Designing a minibinder against a predicted Hyphomicrobiales lipoprotein with a conserved Yx(FWY)xxD motif

Target sequence: MLRMNALAVLMVAIAGLSSAEAKTVEPVKIVKTQNGRVLADPKGMTLYTFDKDHMGRSECTLLCAAVWPPLMATKGQKPSDAWTLVKRANGSMQWAYKGRPLYTYRVDMKPGDISGEGVEGEWHIAKP

Starting binder sequence: MDESSRSAEAERRFRRRLRKALSKMSYKRESQVEGLRELMELLAQTDDPAKRAKVKEIIEILLKAMPEDGFSRAILRILKEEFEEARRR

Modelled complex:
């Protein structure tokens, strides 16, 4: 029964995420969806991971990247412990969370859409 | 069927067609061409301005991402002409 602070822990965790954002440049938001809380790009669009990616290397290129746009780093953004950068073949830098490169999905129409979950059995919602 | 139900069904059908067409980009050139033509059909059959804009943007991005080897150049020219025609519908 030592979990008496479950509500307080959840509130602290949300505040802690805000505090972490203040310490580092975080490229993403956390948004609520039908499948719980997920990582989203700055516009609120759901982010996904790809099972064929290697730690720190993206295998989704050309037409794949046209369907699943990489979450690009902008000038001045810097990595942190959980947030690293993957260099793509064209020289651009893609965000990775815990070593997993991140993407949006062009079928998603609005913030909160999760149409990419389970696509080809290889695409998964990126969770915090 | 009320208006809310018809709207929801139309939304699901649009997403299904969009997903089906885009899944073909993971396959060989013939399937990629087929998927692009399916997007052009979807564009011609879609009245909603926001959905039309989305489909147009996707087709443009895919056409730019297609390989430009010698054989693909002829196919791309044909597809670009088809796209211009589909935009007018």
């Amino acid at each position: 029964m030592l979990r008496m602070n479950a509500l307080a822990v959840l509130m602290v965790a949300i505040a802690g995420l805000s505090s972490a954002e203040a310490k580092t440049v975080e490229p993403v938001k956390i948004v609520k969806t039908q499948n719980g809380r997920v990582l989203a790009d700055p516009k609120g669009m759901t982010l996904y991971t790809f099972d064929k990616d290697h730690m720190g290397r993206s295998e989704c290129t050309l037409l794949c990247a046209a369907v699943w746009p990489p979450l690009m780093a902008t000038k001045g953004q810097k990595p942190s412990d959980a947030w690293t950068l993957v260099k793509r073949a064209n020289g651009s830098m893609q965000w990775a969370y815990k070593g997993r490169p991140l993407y949006t999905y062009r079928v998603d129409m609005k913030p909160g859409d999760i149409s990419g979950e389970g696509v080809e059995g290889e695409w998964h919602i990126a969770k915090p | 069927m009320d208006e809310s139900s018809r709207s929801a069904e139309a939304e699901r059908r649009f997403r299904r067609r969009l997903r089906k067409a885009l899944s073909k980009m993971s396959y060989k050139r013939e399937s990629q061409v087929e998927g692009l033509r399916e997007l052009m059909e979807l564009l011609a059959q879609t009245d909603d301005p926001a959905k039309r804009a989305k489909v147009k943007e996707i087709i443009e991005i895919l056409l730019k991402a297609m390989p430009e080897d010698g054989f693909s150049r002829a196919i791309l020219r044909i597809l670009k002409e088809e796209f211009e025609e589909a935009r007018r519908r």

All structures and effects on binding described here came from computer prediction, not from laboratory tests.

Relative to the starting binder, which was the first working design, R15->N with L22->W made the predicted interaction much weaker. On the binder's first helix, R15 had formed a salt bridge with target D113, hydrogen-bonded to S115 and lain against M109, while L22 had rested on target V67. The variant could not be placed reliably on the target. Asparagine lacks arginine's charge and reach, and tryptophan may have been too bulky, but either could have been responsible.

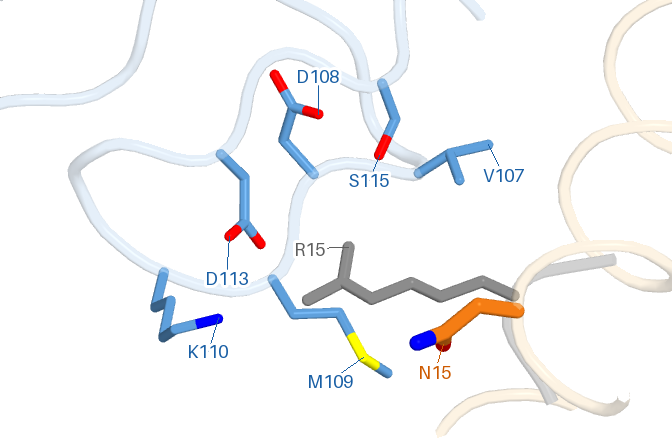
R15->N beside target M109, K110, D113 and S115, with the old side chain in gray, the new one in orange and target residues in blue. In every panel, a dashed line is a polar contact in that particular model; the text follows the consensus of the predictions, so the two can differ.

Predicted affinity after R19->S, S26->R, Q32->R and I61->R was reduced. Binder R26 formed salt bridges with target E120 and E122, S19 hydrogen-bonded to Y105, and R32 kept the contact with L63. However, R61 gave up the packing on target A66 and brought a positive charge close to R106, and binder M25 left target L63 and V67. Repulsion and lost hydrophobic contact may have outweighed the new polar bonds.

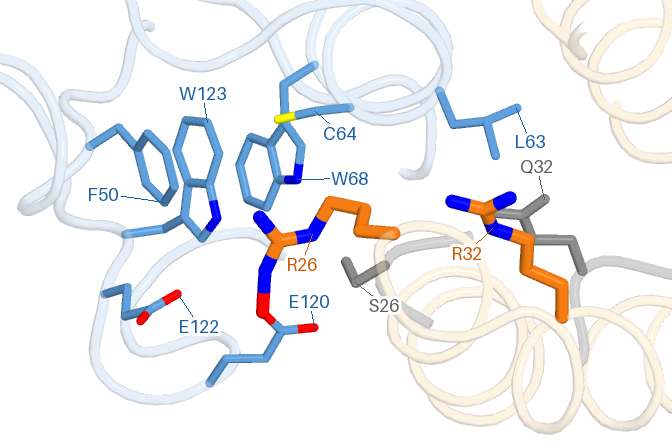
S26->R and Q32->R near target L63, C64, E120 and E122.

Introduced together, R15->A, L22->R, Q32->S and I61->Q gave a predicted affinity that was badly compromised. No dependable binding mode emerged. The replacements removed the charge that paired with target D113, shortened a side chain lying on L63, and put polar groups where nonpolar ones had met V67 and A66.

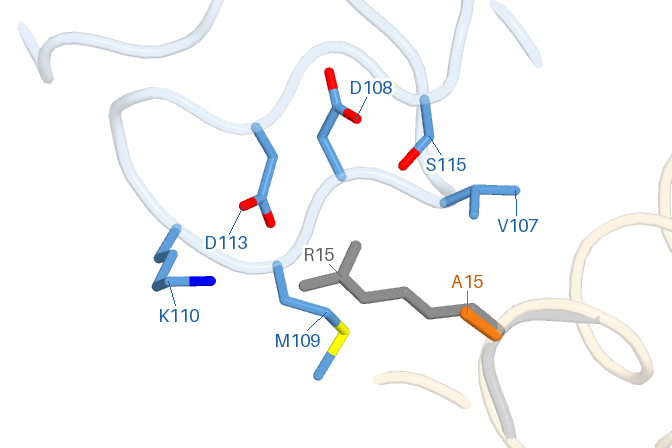
R15->A near target M109, K110, D113 and S115, with the variant laid onto the earlier design's pose.

Under the V33->I variant, the modelled interaction was essentially unaffected. Neither side chain at this second-helix position made steady contact with the target. Binder M66 gained a contact with target L63 without evident benefit, and V33 was kept.

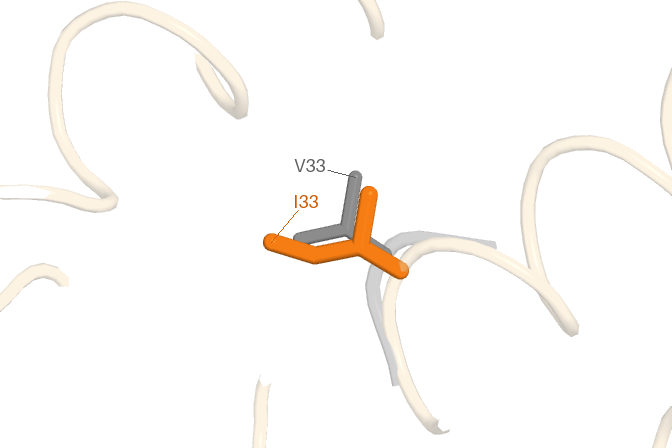
V33->I, with no target residue close enough to be drawn.

All told, the variant with E11->I and F14->Y was predicted to bind much more weakly. On the first helix, F14 had packed against target M109, which E11 only grazed. Tyrosine's hydroxyl may have suited that nonpolar contact poorly, or losing the glutamate may have disturbed the binder. With no credible model of the complex, the cause stayed open.

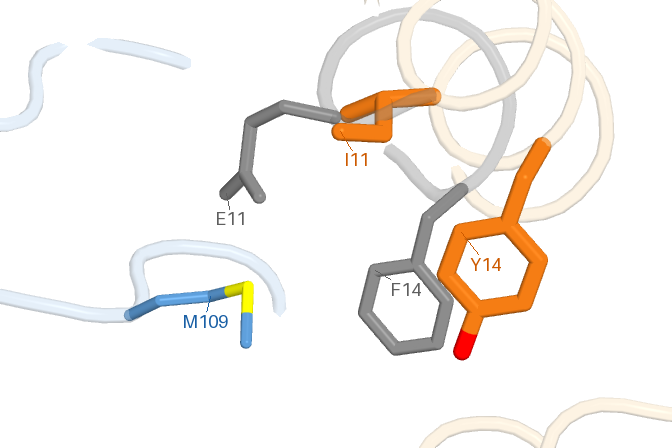
F14->Y and E11->I beside target M109.

The predicted affinity conferred by S26->M and A65->T exceeded that of the working design. Binder S26 had hydrogen-bonded to target E120. Methionine instead packed against C64 and V67, and binder Y27 took over the bond to E120. On the third helix, T65 kept alanine's contact with target L63 and also reached target L62. Fuller coverage of this hydrophobic patch probably helped, though neither replacement was tested alone. Both were carried forward.

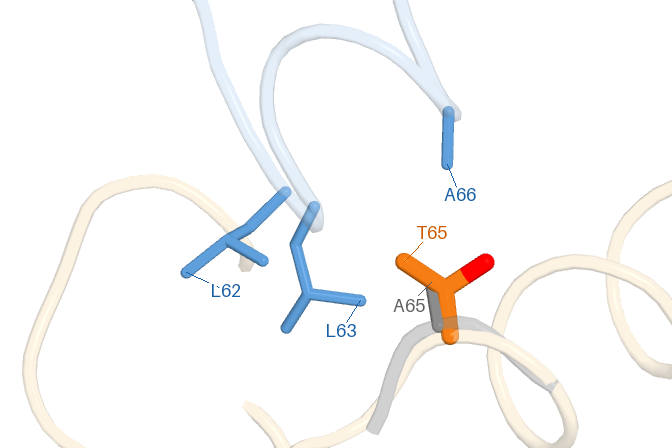
A65->T beside target L62, L63 and A66.

Relative to the updated working design, L18->Q with L22->Y made the predicted interaction far weaker. These leucines, a helical turn apart, had covered target V107 and V67, and the variant found no convincing placement. A polar amide and a larger, hydroxyl-bearing ring were plausibly poor partners for the small nonpolar valines.

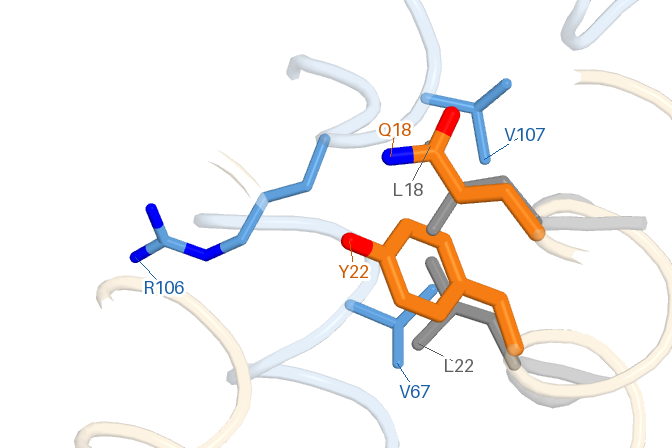
L22->Y and L18->Q near target V67, R106 and V107.

Predicted affinity after M25->F, K54->V, L62->P and T65->N was sharply reduced, and the position of the binder became uncertain. Binder M25 and T65 had both packed on target L63, while K54 had hydrogen-bonded to the backbone of target R106 and D108, which a valine side chain cannot do. Proline may also have strained the third helix. The separate effects could not be told apart.

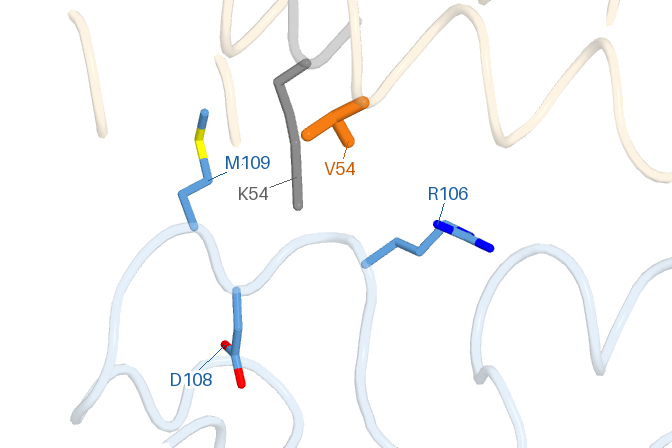
K54->V beside target R106, D108 and M109.

Introduced into the binder, R19->E and Q32->N gave a lower predicted affinity. In the working design, R19 had hydrogen-bonded to the backbone of target S115, whereas glutamate lay against V119. The shorter N32 only brushed target L63, and binder M25 lost V67. Thinner coverage of the hydrophobic patch may have contributed, and new hydrogen bonds from binder S23 and Y27 to target E120 and E122 did not compensate.

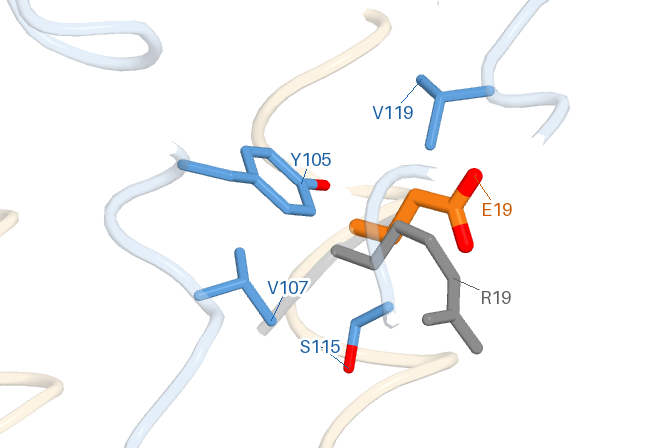
R19->E among target Y105, V107, S115 and V119.

Under the A50->P variant, the interaction was expected to be about the same. Alanine had no steady target contact, and proline came only marginally near target M109. The position lay at the start of the third helix, where proline is often tolerated. The working design kept A50.

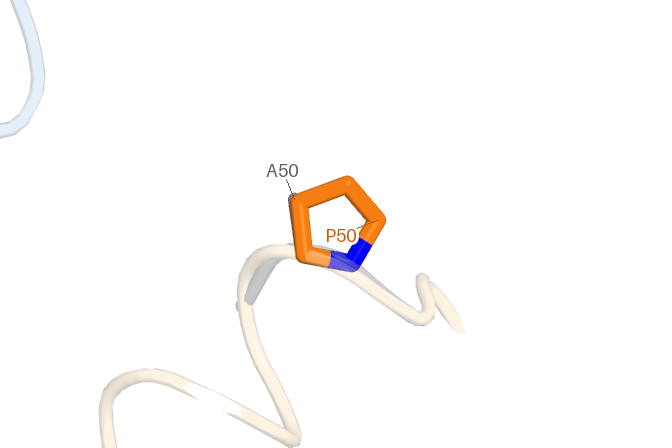
A50->P, with no target residue near enough to be shown.

All told, the K54->H variant was predicted to bind more strongly. Histidine kept the hydrogen bond to the backbone of target R106 and the packing on M109, but dropped the bond to the D108 backbone. Binder K51 also settled against M109. A compact, mostly neutral ring may have fitted better beside the positive R106 than a flexible, charged lysine. H54 joined the working design.

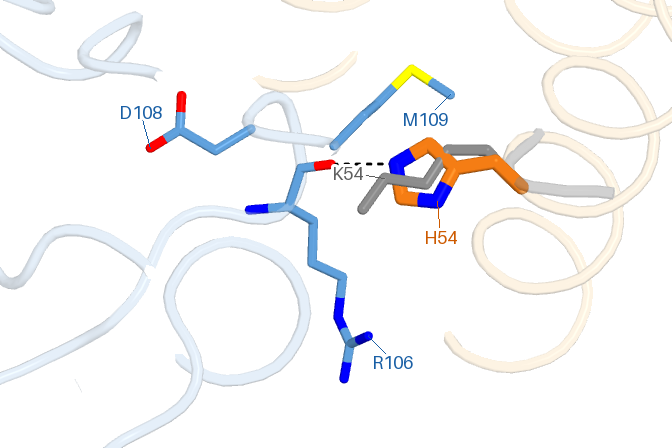
K54->H beside target R106, D108 and M109.

The predicted affinity conferred by L22->A, Y27->F, H54->F and L62->G trailed far behind that of the working design. No trustworthy complex was obtained. The phenylalanines could not make the side-chain hydrogen bonds that binder Y27 had formed with target E120 and H54 with the R106 backbone. Alanine also offered less surface to target V67, and glycine may have loosened the third helix.

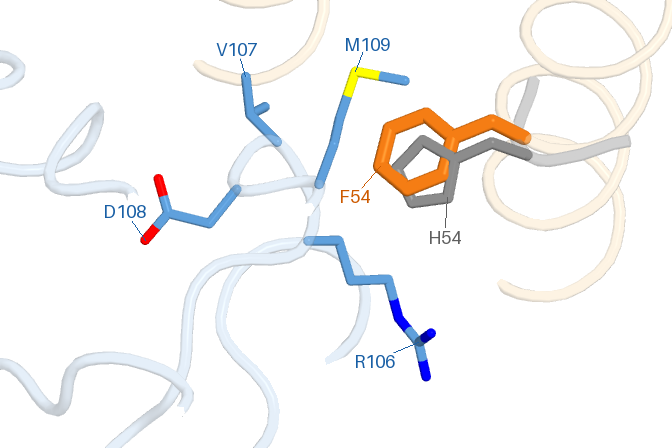
H54->F near target R106, V107, D108 and M109.

Relative to the working design, L62->P alone made the modelled interaction weaker. Binder L62 had only skimmed target L63, A66 and V67, and proline packed more closely on L63 and A66. Other contacts shifted, however. Binder M26 reached target W68 and L22 reached R106, while M25 lost target L63, K51 lost M109 and T65 lost target L62. Proline lacks the backbone hydrogen that a helix needs, so a distorted third helix was a plausible cause.

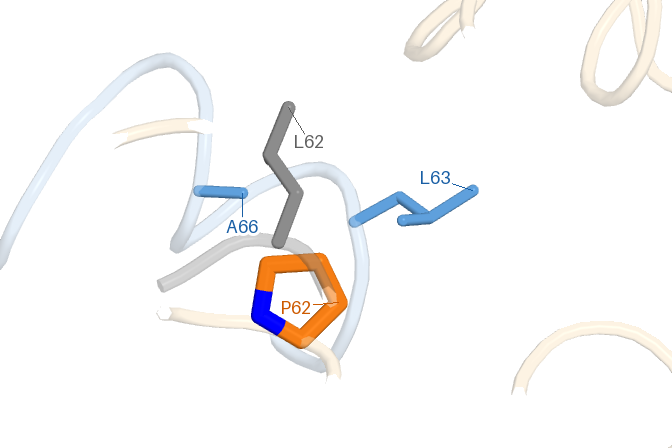
L62->P beside target L63 and A66, with the old binder laid onto the new pose.

Predicted affinity after S7->A, R15->K, R19->K and E41->Q was improved. Binder K15 kept the salt bridge with target D113, remained near the like-charged K110 and added packing on V107. K19 moved from arginine's contact with V107 to lie on Y105 and V119, and hydrogen-bonded to the S115 backbone. Positions 7 and 41 had no steady target contact before or after. The lysines were the likelier source of the gain, although neither was isolated. All four replacements were carried forward.

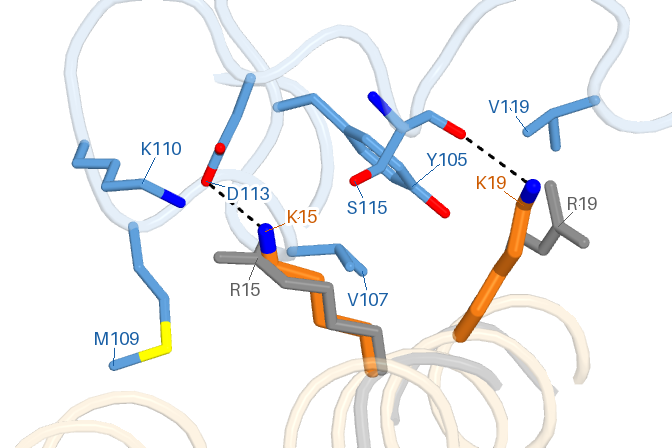
R15->K and R19->K among target Y105, V107, K110, D113, S115 and V119.

Introduced together, K19->A and S23->G gave a predicted affinity that was roughly conserved. Alanine touched target V107 in place of lysine's contacts with Y105, V119 and S115, and binder K51 lost M109. Position 23 stayed at the fringe of target E120. The contacts of K19 thus appeared dispensable, which cautioned against crediting them for the preceding gain. The working design was unchanged.

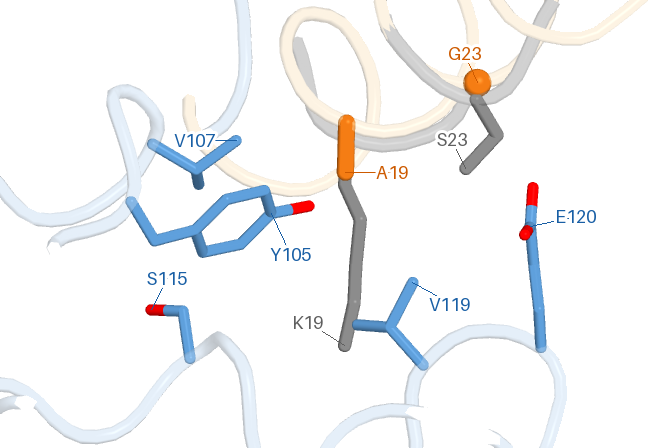
K19->A and S23->G near target Y105, V107, S115, V119 and E120.

Under the variant with F14->E, M26->A, I61->M and L62->F, the predicted interaction was strongly disfavoured. Binder E14 no longer held target M109, A26 kept V67 but lost C64, and M61 lay on R106 instead of A66. The salt bridge from binder K15 to target D113 and the packing of M25 on L63 also disappeared. Although F62 packed on target L63 and V67, and binder S23 and Y27 found new hydrogen bonds, the losses across the interface apparently dominated.

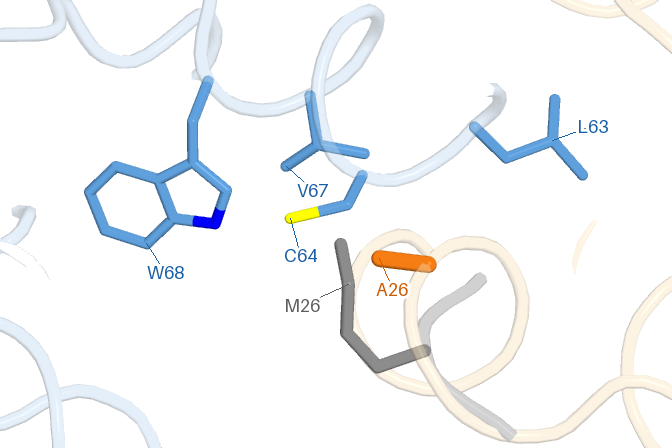
M26->A near target L63, C64, V67 and W68.

All told, the variant with A50->E and L62->I was predicted to bind no differently. Position 50 remained on the margin of target M109, and isoleucine packed on L63 where leucine had made only glancing contact. A peripheral change and an exchange between similar hydrophobic side chains seemed to matter little, and neither was kept.

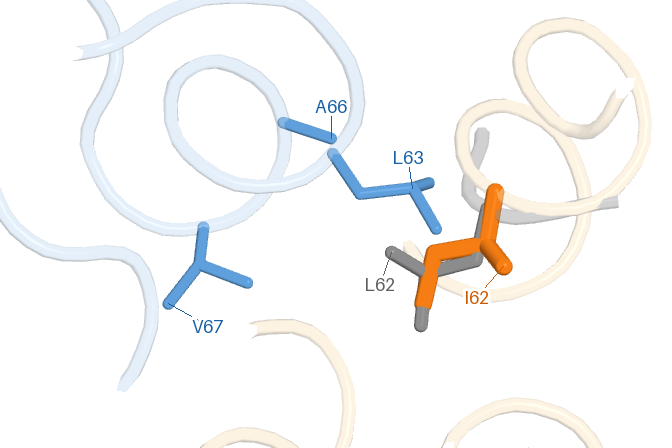
L62->I beside target L63, A66 and V67.

The best design overall carried S7->A, R15->K, R19->K, S26->M, E41->Q, K54->H and A65->T. It was predicted to bind far better than the starting binder, with a confidently modelled interface.

Final binder sequence: MDESSRAAEAERRFKRRLKKALSKMMYKRESQVEGLRELMQLLAQTDDPAKRAHVKEIIEILLKTMPEDGFSRAILRILKEEFEEARRR

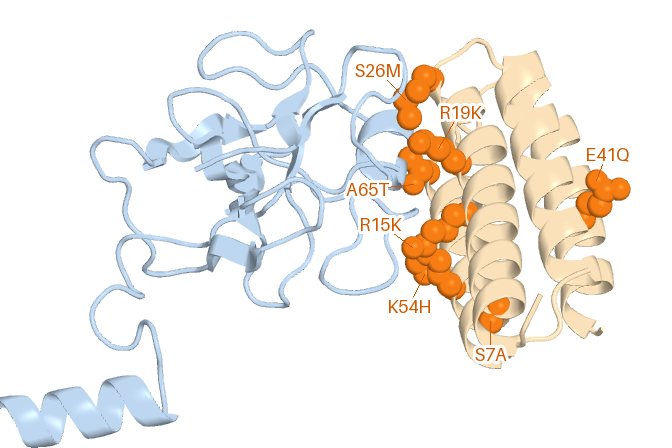
The final complex, with the target in pale blue, the binder in pale orange and side chains that differ from the start as orange spheres.

The predictions favoured broad, mostly nonpolar coverage of target L62, L63, C64, A66 and V67, supplied by binder L22, M25, M26, I61, T65 and M66, with Q32 also lying on L63. Along the target loop from R106 to M109, they favoured hydrophobic F14, L18 and I58, and histidine over lysine at binder position 54, where it bonded to the R106 backbone. The best design also kept a positive side chain at position 15 for target D113 and a hydrogen-bond donor at position 27 for E120. Positions 19, 23, 33 and 50 tolerated some replacements, and position 62 accepted isoleucine.

The predictions argued against proline within the third helix and, less directly, against a positive charge at position 61 beside target R106 or trading hydrophobic packing for extra polar bonds. Every variant that replaced binder F14, L18 or L22, or removed the charge at position 15, fared much worse in the models. Each of those carried other replacements too, so keeping these residues was the favoured course, although none was shown to be essential by itself.